# A minibinder against cysteine dioxygenase

The starting design was a 63-residue minibinder docked against cysteine dioxygenase from Actinomycetota. Every structure and effect described here was predicted, and none was measured.

Target: MTADLLEHARRLAAHPGRWPVQPRFDTEERWYARLSAGPDHEAWLLTWQPGHDTEWHDHGGSAGAFLVVSGRLREDTPNGSRRLTADMGRQFGARHIHRVINDGAAPAVSLHVYAPALTMMTRYDMIGGDLRVRSVERAGADW

Starting binder: LDLFFLRYDFDEAEFDPELLARYLEYVREEFPELSEEEARAYAMYLIAPSPGGPMAKFYANLG

Here is the predicted structure of the unmutated complex.
């Protein structure tokens, strides 16, 4: 049951030549590509132009990890913020709420693993230090 | 790999052939135990949430 999700992301990062796609930085919108998926996990490759962010969200009961491959990202939680640069990462539990943003001047690349695979996300607005539910989104609702 | 992806009936014509070829090469190398039919189904499953695809709305702010 317990997987080392950050180590999984590190294994993916160790062999970028084996990825089916290489990161793209020529799009205005967020770019992402799924690298693996099973009933108990999924893994993703993401890029971030300066200023790209996720907004505040949770992971619908999935635990996760992300690893910065290049550039830097800032992770915000209700308890504070941290900056992550290349080879740094975070692992988090099933109830983690955060926002991730590229607040730097250069593009960033990260790998993300979720266990189990994502089925739901709640989006939040941060108002006066409090998280307020904005929406609940479900994978496969349009399928 | 429990082959959950075989329950999807993907239309291969809706995929970028170059992207599908690269994902298929990846899947064959990473999962050599899969048959050709299984590898193609898995490759299409992996691509399906791509930006502009049918599941893109859910994944738009992934991270």

The binder's first helix lay near target R18 and P20, and its second crossed the strand holding target R34 to A37. A long C-terminal loop passed target Y32 and W44, ending at target H98. Each round tested a swap on the parent, the best design up to that point.

## The helices and the loop beyond them

In round 1, our model suggested that P49T greatly hindered recognition of the target. At the end of the second helix, proline had packed on target R34 and W44 and made a backbone hydrogen bond to target Y32. Threonine traded these for a hydrogen bond to R34, while binder Y45 lost its hold on that arginine.

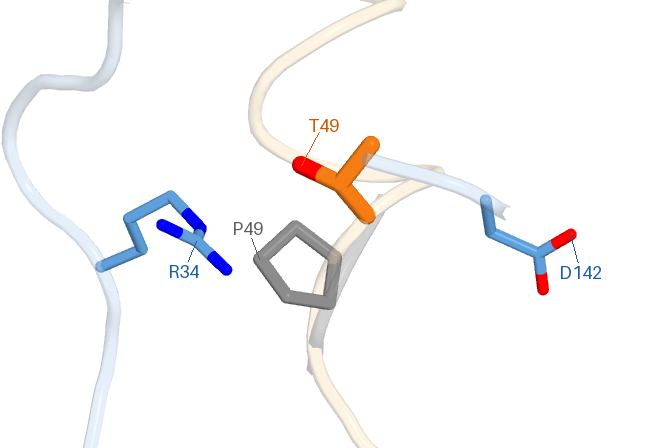
P49T near target R34 and D142, with the old binder laid onto the new pose, the old side chain gray, the new one orange and target residues blue. These views use one predicted model apiece and draw its polar contacts as dashes; the discussion ignores those that don't recur across predictions.

Introducing E30D in round 2 decreased predicted affinity. The glutamate, in the first helix, had formed a salt bridge with target R18. Aspartate made no steady contact, probably because it carries the same charge on a shorter side chain.

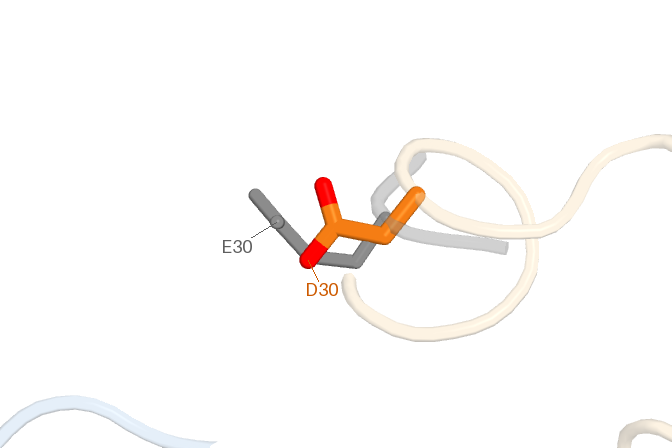
E30D, with the old binder laid onto the new pose and no target residue close enough to draw.

The computed verdict on M55D in round 3 was essentially unchanged binding. This loop methionine had packed on target W143, whereas aspartate rested on target G140 and hydrogen-bonded to its backbone. The new bond may have offset the lost packing.

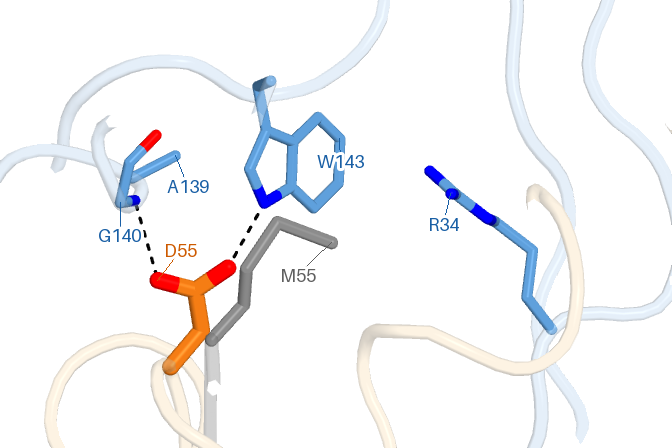
M55D with target R34, A139, G140 and W143.

In round 4, the P49I form was predicted to perform far worse than the parent. The model could not place it reliably on the target, so no contacts could be compared. Isoleucine, like threonine, branches close to the backbone, and such bulk may have fitted poorly beside target R34 and W44.

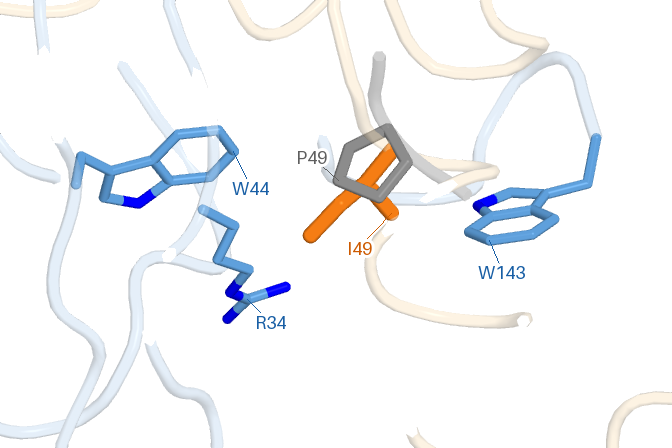
P49I with target R34, W44 and W143.

Y23V, in round 5, appeared to impair modelled binding. This first-helix tyrosine had packed on target P20 and hydrogen-bonded to the backbone of target R34. Valine, short and without a hydroxyl, only grazed target V21, and binder Y26 also came away from target L35.

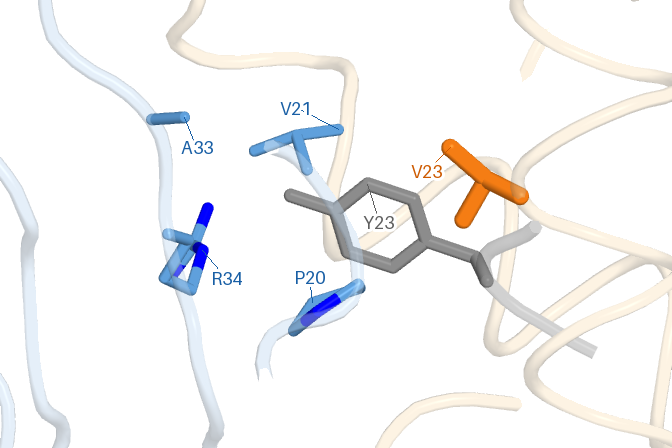
Y23V with target P20, V21, A33 and R34.

In round 6, our model suggested that Y42F made little difference to recognition. The second-helix tyrosine had hydrogen-bonded to the backbone of target A37, and phenylalanine packed on that residue instead. Here the hydroxyl seemed dispensable.

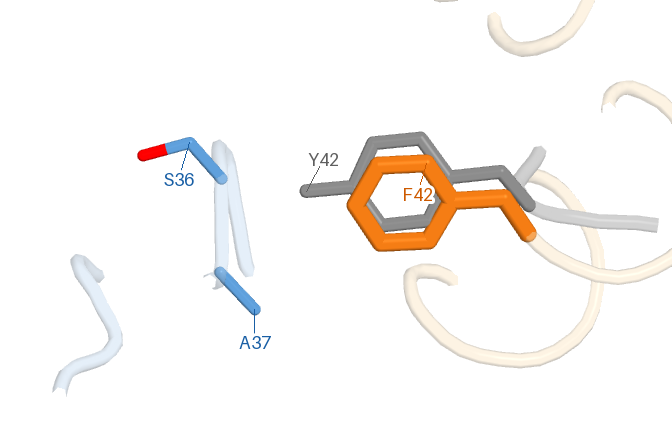
Y42F with target S36 and A37.

Introducing L46Q in round 7 sharply decreased predicted affinity. Leucine had packed from the second helix onto target R34, L35 and S36, which glutamine merely brushed. A polar amide was probably a poor substitute for a hydrophobic side chain lying against the strand.

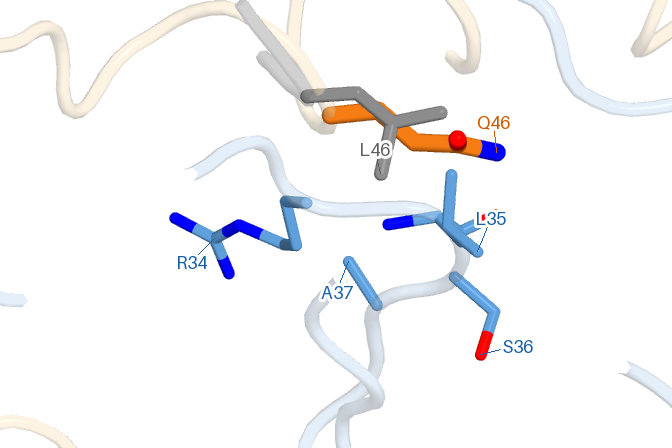
L46Q with target R34, L35, S36 and A37.

The computed verdict on P49G in round 8 was improved binding, and this design became the parent. Glycine made only glancing contact with proline's former partners, target Y32, R34 and W44, but binder Y59 gained a hydrogen bond to R34. Removing the ring may have given the neighbors room, or let the chain turn more easily.

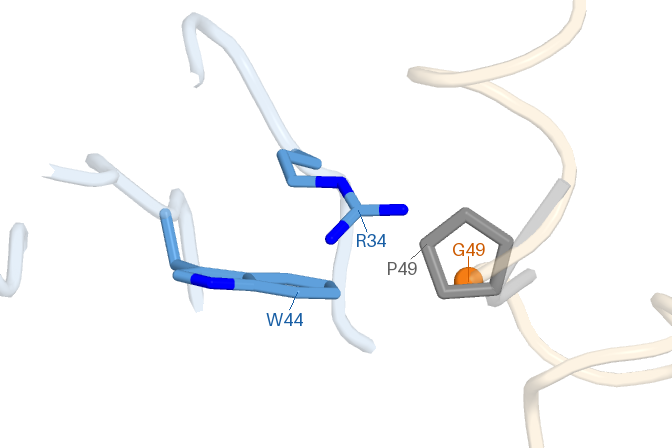
P49G with target R34 and W44.

In round 9, the G49A form was predicted to perform worse than its glycine parent. Alanine added packing on target W44, yet this did not pay. Even a methyl group may have cost space or backbone freedom, so glycine stayed.

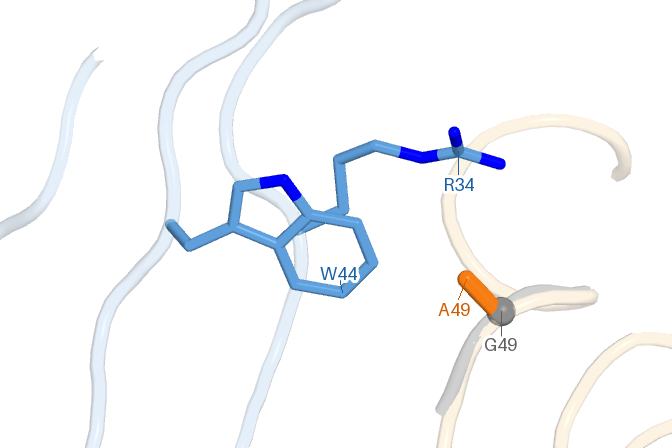
G49A with target R34 and W44.

## The C-terminus and its pocket

G63Y, in round 10, appeared to impair modelled binding severely. The terminal glycine had made a backbone hydrogen bond to target H98. Tyrosine bonded to target T54 instead and packed on target W44, L46, H112 and Y114. Binder F58 lost contact with target M120 and M121, suggesting that the ring displaced the tail.

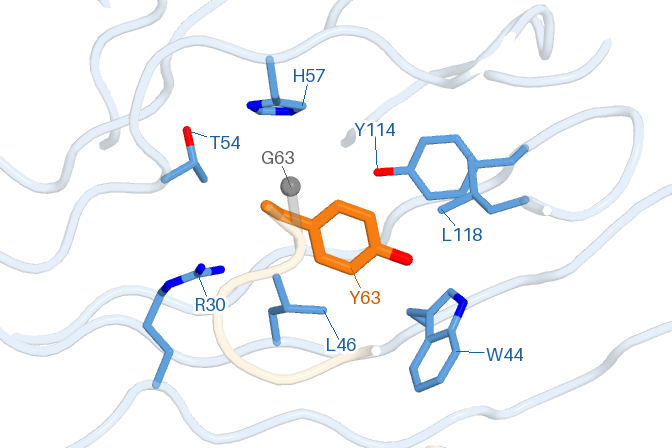
G63Y with target residues including W44, L46, T54 and Y114.

In round 11, our model suggested that L62P strongly hindered recognition. Leucine had packed on target W44 and Y114, and proline packed on target W44 and L46, keeping the backbone bond to target R30. Its rigid ring may have bent the tail, since binder F58 slipped off target L118 and M120.

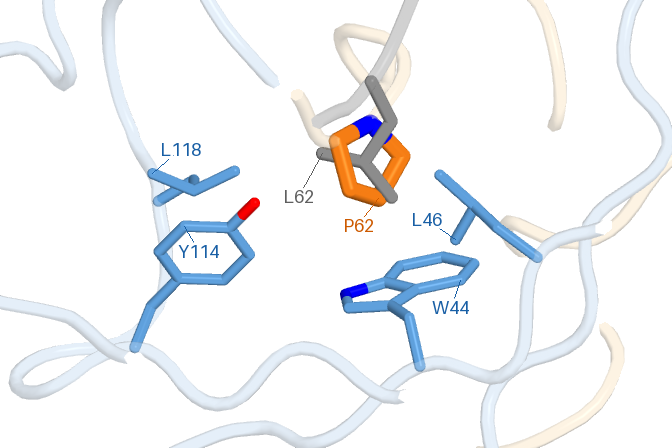
L62P with target W44, L46, Y114 and L118.

Introducing L62V in round 12 left predicted affinity about unchanged. Valine kept leucine's contacts and added target Y32 and L46, while binder N61 lost its packing on target T54. The pocket apparently tolerated a smaller hydrophobic side chain.

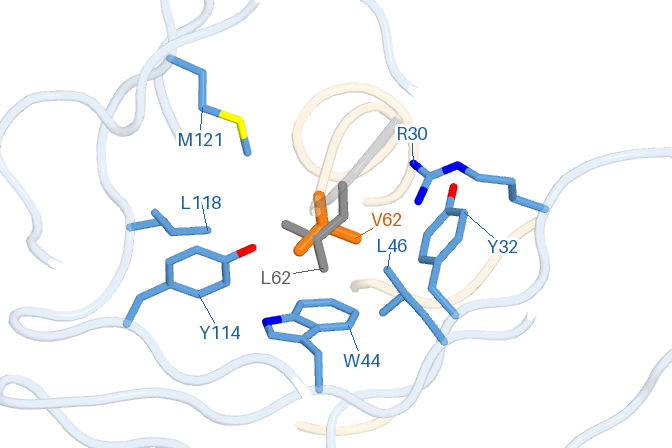
L62V with target residues including Y32, W44, L46 and Y114.

The computed verdict on L62I in round 13 was improved binding, and the swap was carried forward. Isoleucine touched the same residues as valine had, so those contacts alone did not explain the gain. Binder N61, however, formed new hydrogen bonds to target H57 and the backbone of target E55, perhaps reflecting a better-seated tail.

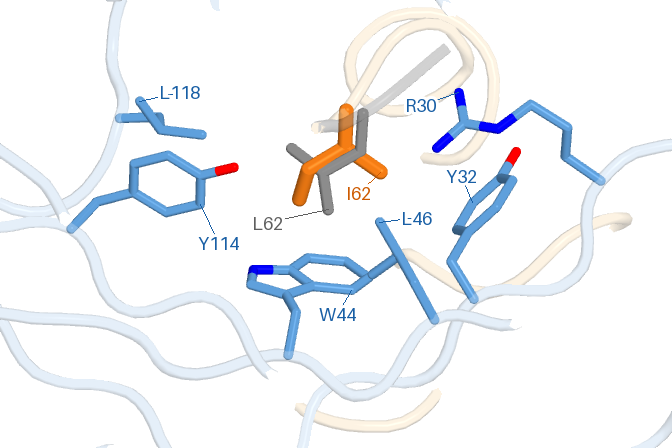
L62I with target residues including Y32, W44, L46 and Y114.

## Along the C-terminal loop

In round 14, the P51H form was predicted to perform better than the parent, and it took that role. Proline, early in the loop, had packed only on target Y32. Histidine also reached target T27 and W31, hydrogen-bonded to target E29 and paired its backbone with that of target Y32. Unlike proline, it has a backbone NH to donate, which may have helped the loop settle against the strand.

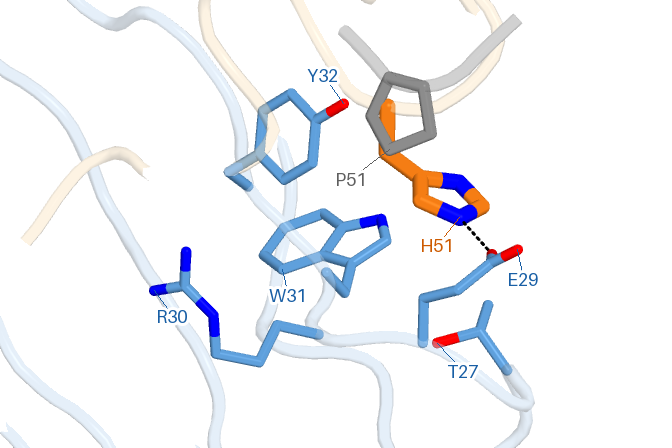
P51H with target T27, E29, R30, W31 and Y32.

S50M, in round 15, appeared to impair modelled binding greatly. Serine had packed on target A33 and hydrogen-bonded to the backbone of target R34. Methionine packed on target W31 and A33 but lost the bond, suggesting that this loop position needed a small hydrogen-bond donor.

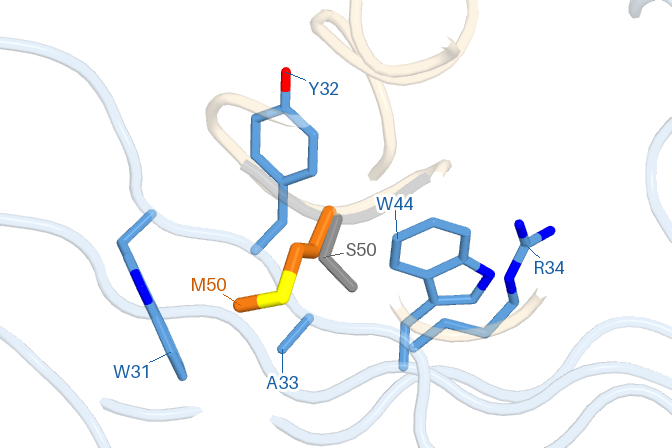
S50M with target W31, Y32, A33, R34 and W44.

In round 16, our model suggested that Y59Q badly hindered recognition. The loop tyrosine had packed on target Y32, R34 and W44 and hydrogen-bonded to R34. Glutamine made only a backbone bond to target R30, probably because it lacked a broad ring to fill that site.

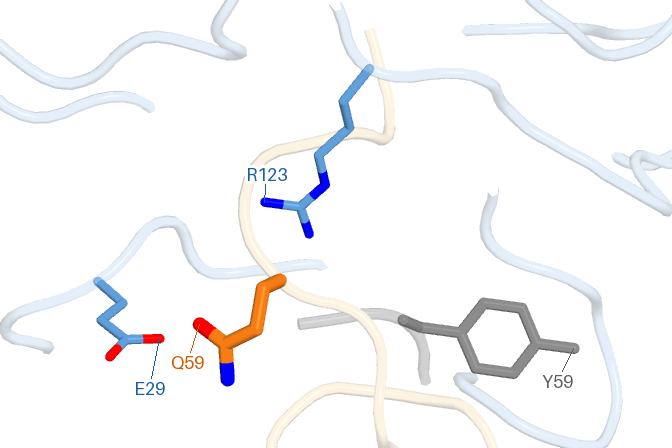
Y59Q near target E29 and R123, with the old binder laid onto the new pose.

Introducing F58Q in round 17 decreased predicted affinity. Phenylalanine had lain across target L118 to M121 and E137 to A139. Glutamine exchanged this wide packing for a hydrogen bond to the backbone of target G140, apparently too little in return, and binder N61 lost its bonds to target E55 and H57.

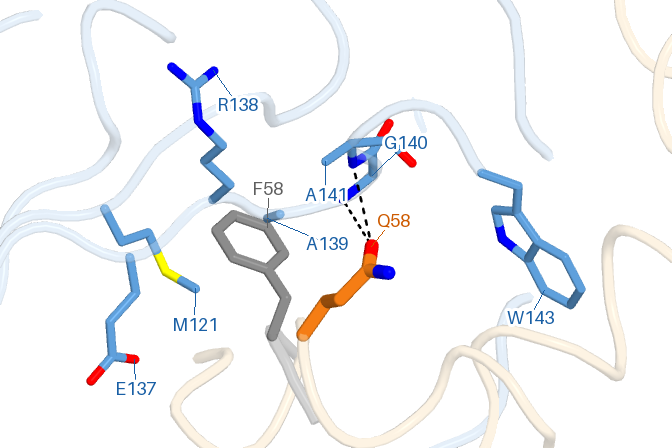
F58Q with target residues including M121, E137, R138, A139 and G140.

The computed verdict on S50D in round 18 was much reduced binding. Aspartate kept serine's packing on target A33 and a bond to the backbone of target R34, so its own contacts did not explain the drop. Binder L46 lost target L35 and binder H51 lost target T27, hinting that a larger, charged group disturbed its neighbors.

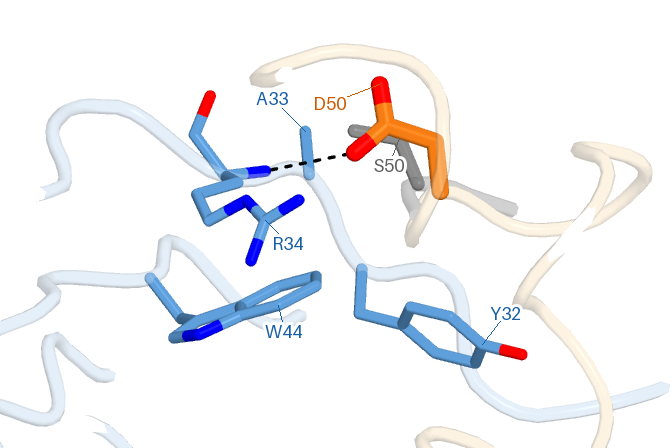
S50D with target Y32, A33, R34 and W44.

In round 19, the I62L form was predicted to perform on a par with the parent, so isoleucine was retained. Leucine gave up packing on target Y32 and L118, and binder N61 lost its bonds to target E55 and H57. That this cost so little casts some doubt on isoleucine's earlier advantage, at least once H51 was present.

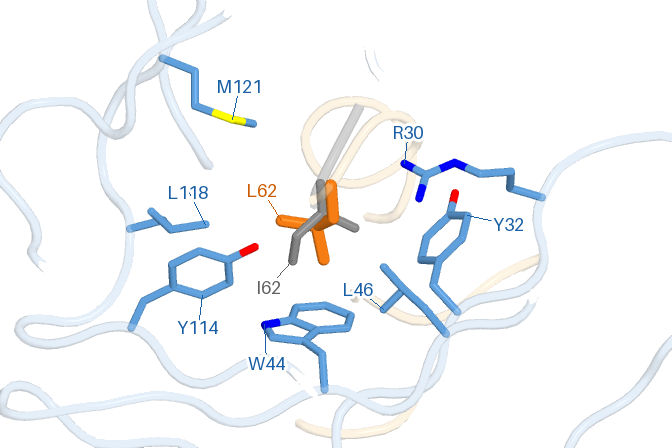
I62L with target residues including Y32, W44, L46, Y114 and L118.

## The whole interface

The best design carried P49G, L62I and P51H. It had a confidently modelled interface and was predicted to bind far better than the start.

Final binder: LDLFFLRYDFDEAEFDPELLARYLEYVREEFPELSEEEARAYAMYLIAGSHGGPMAKFYANIG

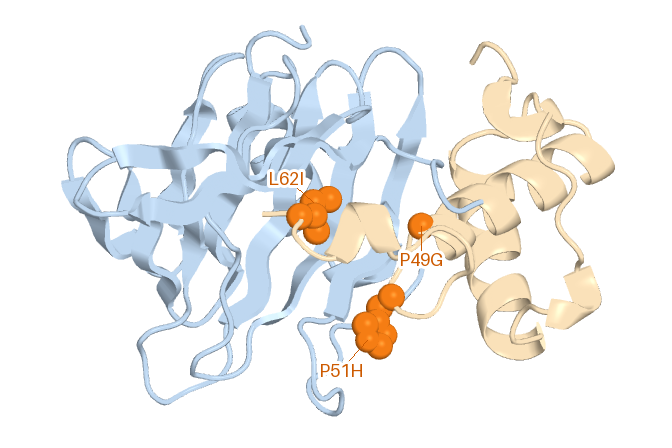
The final complex, with the target pale blue, the binder pale orange and side chains that differ from the start as orange spheres.

The predictions favored a binder that followed the target strand from Y32 to A37 and seated its tail beside target W44 and Y114. On the binder's helices, they favored the long acidic E30 for target R18, the reach of Y23, hydrophobic L46 and either tyrosine or phenylalanine at 42. Where helix became loop, they favored glycine at 49, a small hydroxyl at 50 and histidine at 51. The tail did best with aromatic F58 and Y59, a branched aliphatic residue at 62 and glycine at 63, while 55 accepted methionine or aspartate.

The changes to avoid, by the same predictions, were branched side chains at 49, bulk or negative charge at 50, shorter side chains at 23 or 30, glutamine at 46, 58 or 59, proline at 62 and a large ring at 63.